The starting design is a 124-residue nanobody against acylphosphatase from Colwellia psychrerythraea. Every structure and binding outcome here is a prediction, with no measurement behind it.

Target sequence: MNVSYIAHISGRVQGVYFRASSQQQAIEYSLSGYARNLADGDVEVLLCGDEENIEKMLLWLAHGPEQAKVTEIQHEKVPWQEHHFFSIG

Starting design: DVQLVESGGGLVQPGGSLRLSCAASGRGVGLYALGWFRQAPGKEREFIGAIRPITGRTYYAVSEKGRFTISRDNSKNTLYLQMNSLRPEDTAVYYCAALDPRNPRSASGKNNYWGQGTLVTVSS

A model of the two together, with the target as the first chain:
Amino acid sequence: MNVSYIAHISGRVQGVYFRASSQQQAIEYSLSGYARNLADGDVEVLLCGDEENIEKMLLWLAHGPEQAKVTEIQHEKVPWQEHHFFSIG
Amino acid sequence: DVQLVESGGGLVQPGGSLRLSCAASGRGVGLYALGWFRQAPGKEREFIGAIRPITGRTYYAVSEKGRFTISRDNSKNTLYLQMNSLRPEDTAVYYCAALDPRNPRSASGKNNYWGQGTLVTVSS
């Protein structure tokens, strides 16, 4: 079952390998989409794939890599978006 | 952090019914599977069942055959355990848990949160 979720991650999340770590984790969960830095210092992540794997990824994003400090995460189901891989950018 | 508070335990006769509640709150609580475990004296904690955080799908221990039903209040982060046809061997401390969806049946999961438990005694 293929769905798309958008997540908005706040805290000390830029400059701490958040996007690269998210890509690695998304590949492990067979998810496509993207991770990108926002001008306000937050990170936006699109997750596309199996909904149970998105569940696992969302909890991972709420904690992030060791160097990050996530203070808030928001997520929302969005219309399906086709992506062939998980990009950074 | 996630906080879990169980209620509804007590003394009940064999064959009776009891409904347990768990109030869940805290940062990120909606990303965890919410479930129930129990622990009888001298035994390890035993998985009963849980509800997944995003899909909302319920799942139970293989050994539970329809006597227990787990549900969740959509407007609150409140988890319920309805226990019917209770037997003396159901006597235990019942724990609400917030479970990592990557290992959703295990008491040993990394990043799990636990309530303090509520005692259920099934006796004549």

Numbering runs sequentially along each chain and follows no antibody scheme. The binder sits mainly on the target helix carrying Glu51 to His63. Its CDR2 covers the acidic end, where binder Arg52 and Arg57 form salt bridges and binder Ile54 reaches target Tyr5 and Leu58. CDR1 and CDR3 gather around target Leu59, while binder Arg27 extends toward a neighbouring strand.

## Leucine at 54

The first design puts leucine in place of Ile54, which touches target Tyr5, Glu51, Glu55 and Leu58. When it is introduced, the predicted complex is much tighter. Leucine keeps those contacts and a backbone hydrogen bond to target Glu55, and adds the target's own Ile54. Branching farther from the backbone may fit better. This becomes the current lead.

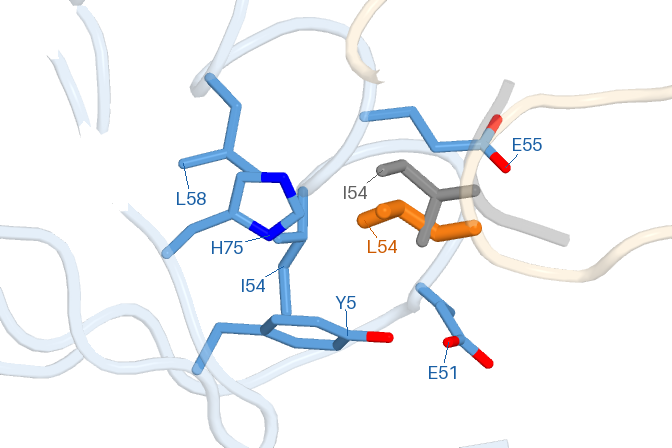
Leucine (orange) in place of binder Ile54 (gray), with target residues including Tyr5, Ile54 and Leu58 in blue. In every panel, a dashed line is a polar contact in that particular model; the text counts only contacts that most of the models share.

## Aspartate at 55

Aspartate goes in place of Thr55, which rests on target Glu51 and makes a backbone hydrogen bond to Glu55. In this binder, it greatly impairs predicted binding. The new carboxylate lies near both glutamates, suggesting repulsion, and binder Leu54 loses its backbone hydrogen bond.

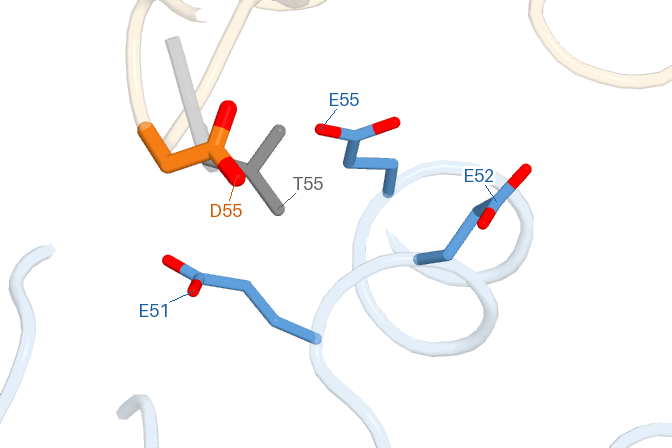
Aspartate in place of binder Thr55, with target Glu51, Glu52 and Glu55.

## Lysine at 100

Lysine in place of Asp100, a CDR3 residue lying against target Leu59: a much worse predicted binder. No reliable pose emerges, so contacts cannot explain the loss.

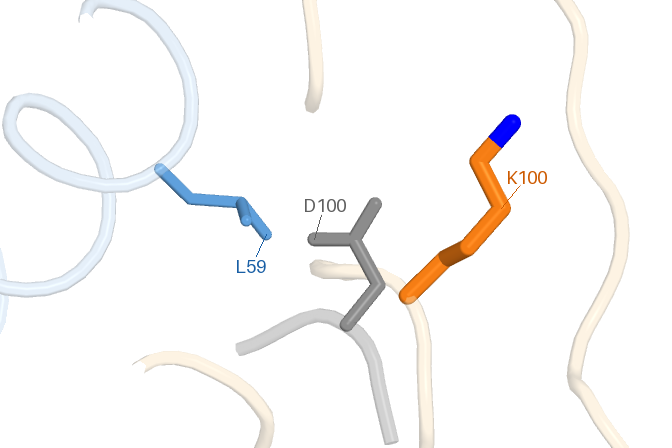
Lysine in place of binder Asp100, with target Leu59.

## Leucine at 27

This design has leucine in place of Arg27, which in the current lead hydrogen-bonds to the backbone of target Thr71. The replacement yields a much looser modelled complex. Leucine touches target Glu72 instead, and binder Asp100 leaves target Leu59. The lost hydrogen bond may contribute.

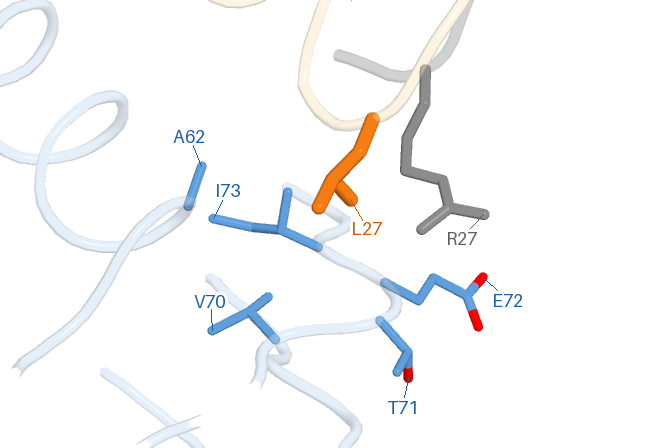
Leucine in place of binder Arg27, with target Thr71 and Glu72.

## Aspartate at 54

If we introduce aspartate in place of Leu54, which contacts target Tyr5, Glu51, Ile54, Glu55 and Leu58, we can expect far looser binding. The binder's placement becomes uncertain. A partly nonpolar site bordered by glutamates probably disfavors negative charge.

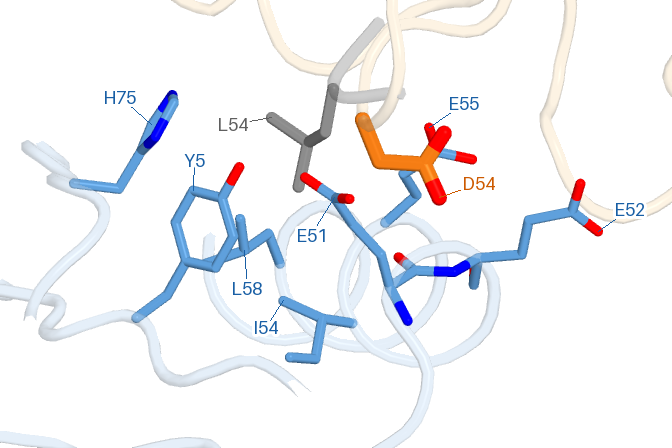
Aspartate in place of binder Leu54, overlaid on the earlier pose, with target Tyr5, Glu51 and Glu55.

## Serine at 55

Serine goes in place of Thr55, which meets target Glu51 and Glu55. With it, the computed complex is tighter. Serine keeps both contacts and adds packing and a hydrogen bond to target Glu52, a plausible source of the gain. The current lead now carries Leu54 and Ser55.

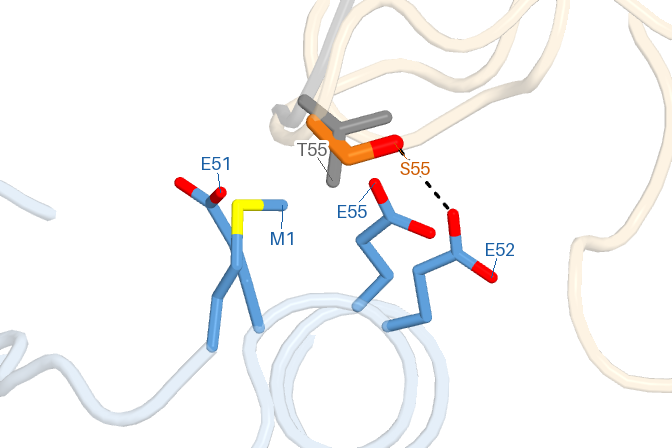
Serine in place of binder Thr55, with target Glu51, Glu52 and Glu55.

## Asparagine at 52

Here asparagine stands in place of Arg52, the salt-bridge partner of target Glu52 and Glu55. The replacement sharply impairs predicted binding. No dependable pose is found, but a short, neutral amide cannot form salt bridges, which probably accounts for part of the loss.

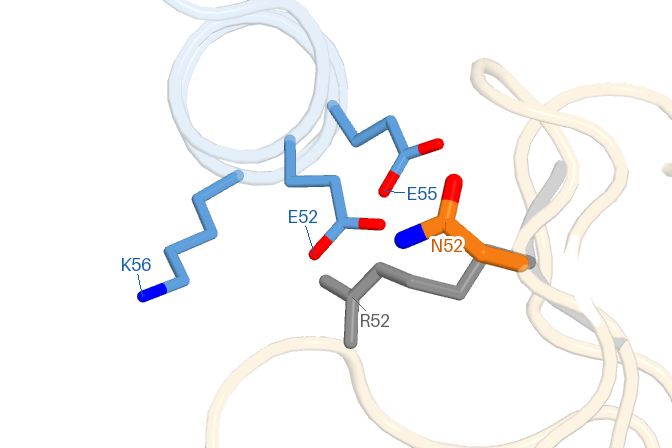
Asparagine in place of binder Arg52, overlaid on the earlier pose, with target Glu52, Glu55 and Lys56.

## Methionine at 31

Methionine in place of Leu31, a CDR1 contact for target Leu59: a worse binder by prediction. Methionine meets target Leu58, Ala62 and Ile73 but leaves Leu59. Its wider reach apparently fails to repay that loss or the cost of ordering a flexible side chain.

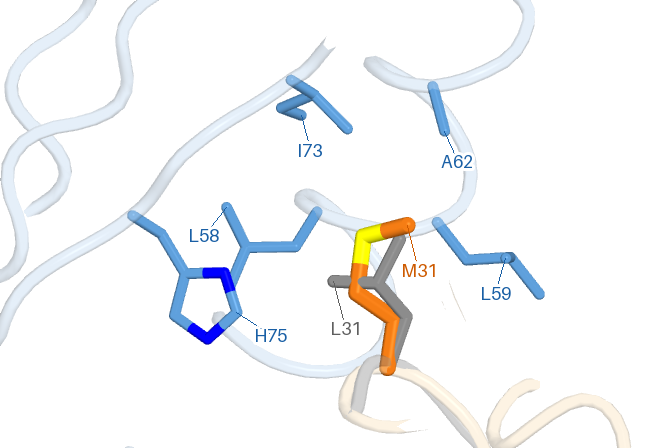
Methionine in place of binder Leu31, with target Leu58, Leu59, Ala62 and Ile73.

## Isoleucine at 54

Isoleucine returns in place of Leu54, which now touches target Tyr5, Glu51 and Glu55. Applied to the current lead, it yields a far looser predicted binder. It keeps those contacts and even adds target Leu58, while binder Ser55 loses packing against target Glu52. The contacts hardly explain so large a drop; side-chain shape may matter more.

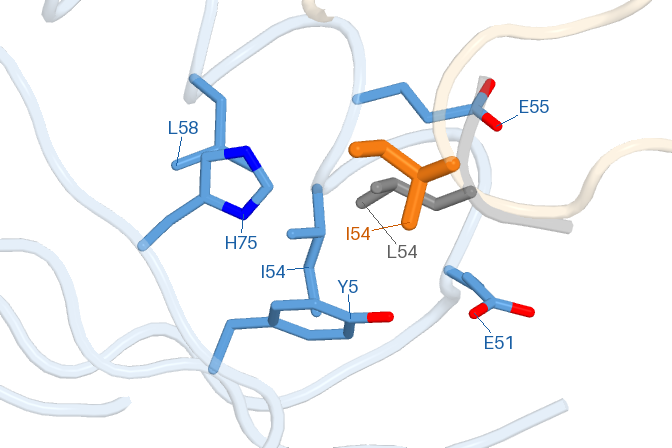
Isoleucine in place of binder Leu54, with target Tyr5, Glu51, Glu55 and Leu58.

## Glycine at 52

If we put glycine in place of Arg52, which pairs with target Glu52 and Glu55, the prediction is looser binding. Glycine only grazes target Glu55, and binder Ser55 shifts its hydrogen bond from target Glu52 to Glu55. The missing salt bridges are the likely cost, though they do not explain why asparagine fares worse.

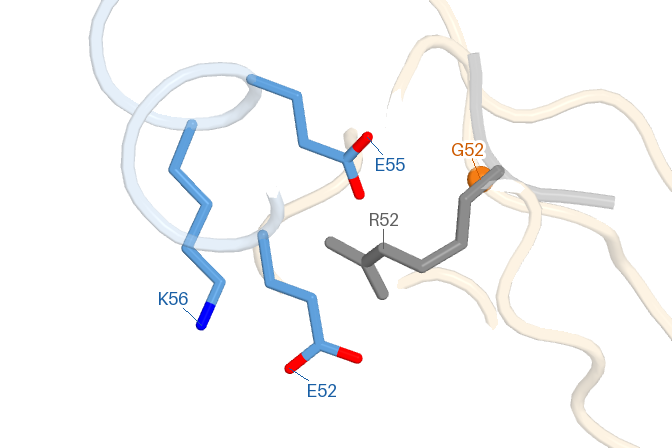
Glycine in place of binder Arg52, with target Glu52, Glu55 and Lys56.

## Leucine at 32

Leucine goes in place of Tyr32, which leans on target Leu59. When it is introduced, the modelled complex is weaker. The contact survives, so the broad aromatic ring may simply cover this spot better.

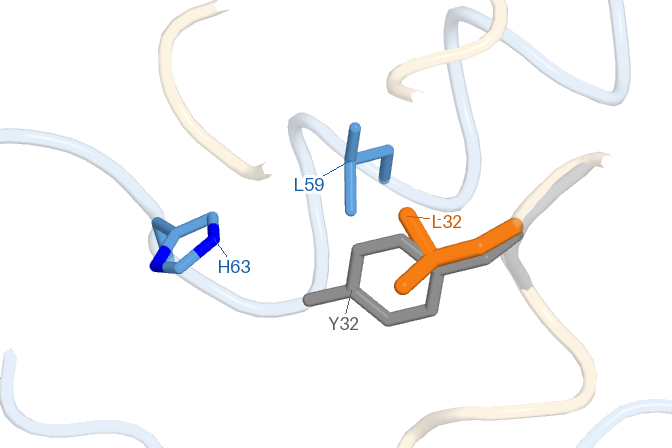
Leucine in place of binder Tyr32, with target Leu59 and His63.

## Asparagine at 54

This design carries asparagine in place of Leu54, beside target Tyr5, Glu51 and Glu55. It severely impairs computed binding, and the pose is unresolved. Asparagine is neutral and close to leucine in size, suggesting that polarity is unwelcome here even without charge.

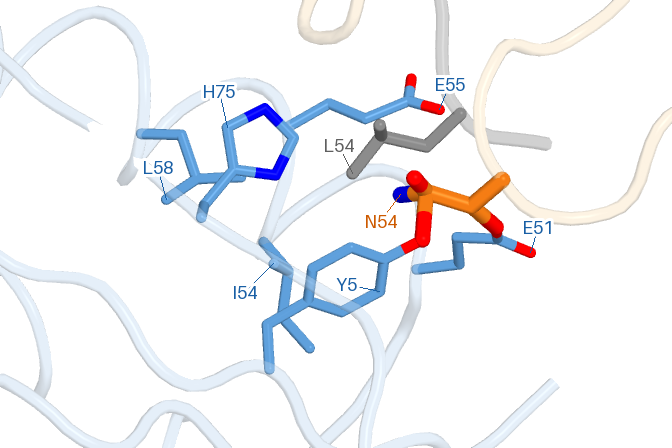
Asparagine in place of binder Leu54, with target Tyr5, Glu51 and Glu55.

## Serine at 32

Serine in place of Tyr32, the ring against target Leu59: a far worse predicted binder. It cannot be placed with confidence. Serine costs more than leucine here, consistent with a need for nonpolar bulk.

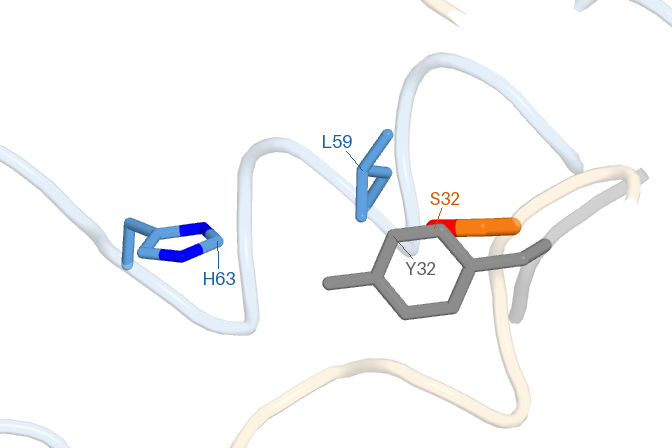
Serine in place of binder Tyr32, with target Leu59 and His63.

## Tryptophan at 54

Tryptophan goes in place of Leu54, which lies against target Tyr5, Glu51 and Glu55. The replacement is predicted to yield a much looser binder. No trustworthy pose results; the indole is probably too large for the site.

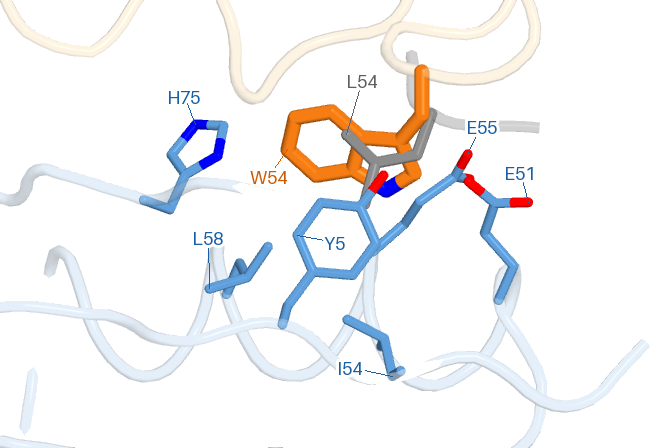
Tryptophan in place of binder Leu54, with target Tyr5, Ile54 and Leu58.

## Asparagine at 30

If we introduce asparagine in place of Gly30, which only brushes target His75, predicted binding holds about steady. Asparagine makes equally little contact, suggesting a peripheral position. The current lead keeps glycine.

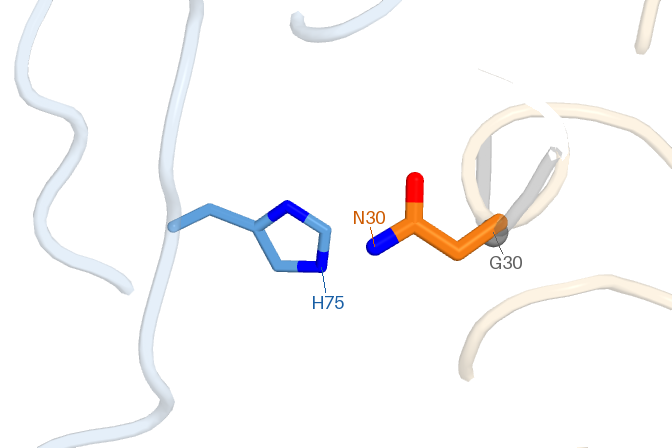
Asparagine in place of binder Gly30, with target His75.

## Glutamine at 111

Glutamine goes in place of Asn111, which scarcely reaches target Leu59 and His63. With it, the predicted complex is about as tight as before. Glutamine packs against and hydrogen-bonds to target His63, but binder Ser55 loses contact with target Glu51, perhaps offsetting the gain. The replacement is not kept.

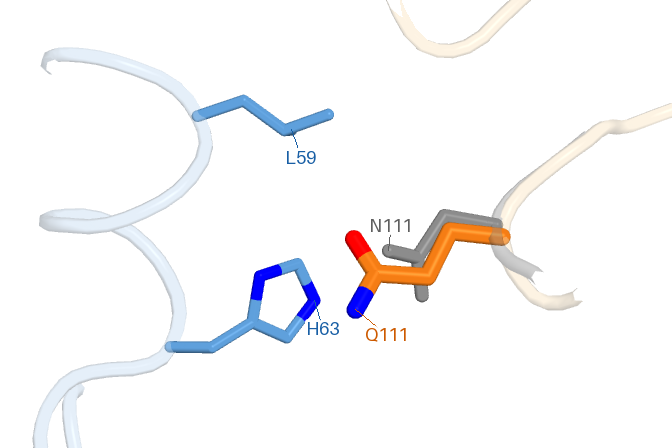
Glutamine in place of binder Asn111, with target Leu59 and His63.

## Alanine at 102

This design has alanine in place of Arg102, which lies against target Lys56. In this binder, it improves predicted binding. Alanine keeps that contact, binder Pro101 also reaches the lysine, and binder Asn111 settles against target His63. Removing a bulky positive group beside a lysine may ease repulsion and let CDR3 sit closer. This becomes the current lead.

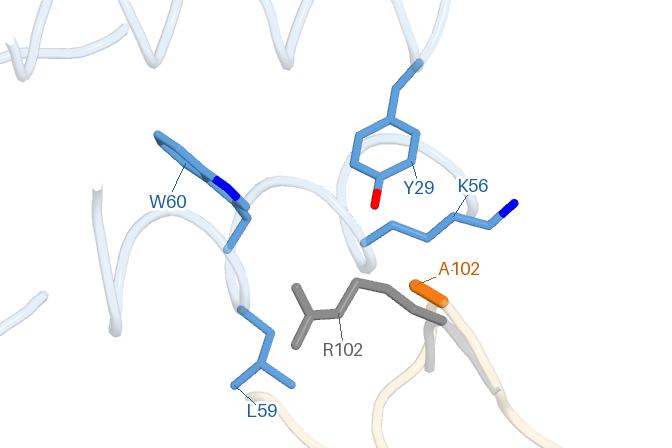
Alanine in place of binder Arg102, with target Tyr29, Lys56 and Leu59.

## What the target wants

The best design of the series carries Leu54, Ser55 and Ala102. It is predicted to bind far better than the start, with a confidently modelled interface.

Its sequence: DVQLVESGGGLVQPGGSLRLSCAASGRGVGLYALGWFRQAPGKEREFIGAIRPLSGRTYYAVSEKGRFTISRDNSKNTLYLQMNSLRPEDTAVYYCAALDPANPRSASGKNNYWGQGTLVTVSS

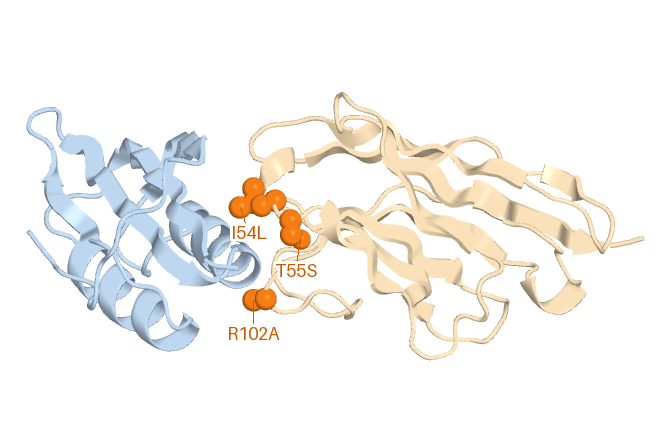
The whole final complex, with the target pale blue, the binder pale orange and side chains that differ from the start as orange spheres.

Against target Glu51, Glu52 and Glu55, the predictions favor positive charge and hydrogen-bond donors: arginine at binder position 52 and serine at 55. Binder Arg57 also forms a salt bridge, though no design varies it. Avoid acidic residues at 54 and 55. At binder position 54, facing target Tyr5, leucine far outranks the beta-branched, polar, acidic and bulky alternatives tried.

Around target Leu59, the predictions favor binder Leu31, an aromatic Tyr32 and Asp100, with the untested Pro101 packing alongside. Arginine is preferred to leucine at binder position 27, although its contacts vary between models. Positive charge does not help everywhere: avoid lysine at binder position 100, and prefer a small neutral residue at 102, beside target Lys56. Binder positions 30 and 111 tolerate the replacements tried, without predicted gain.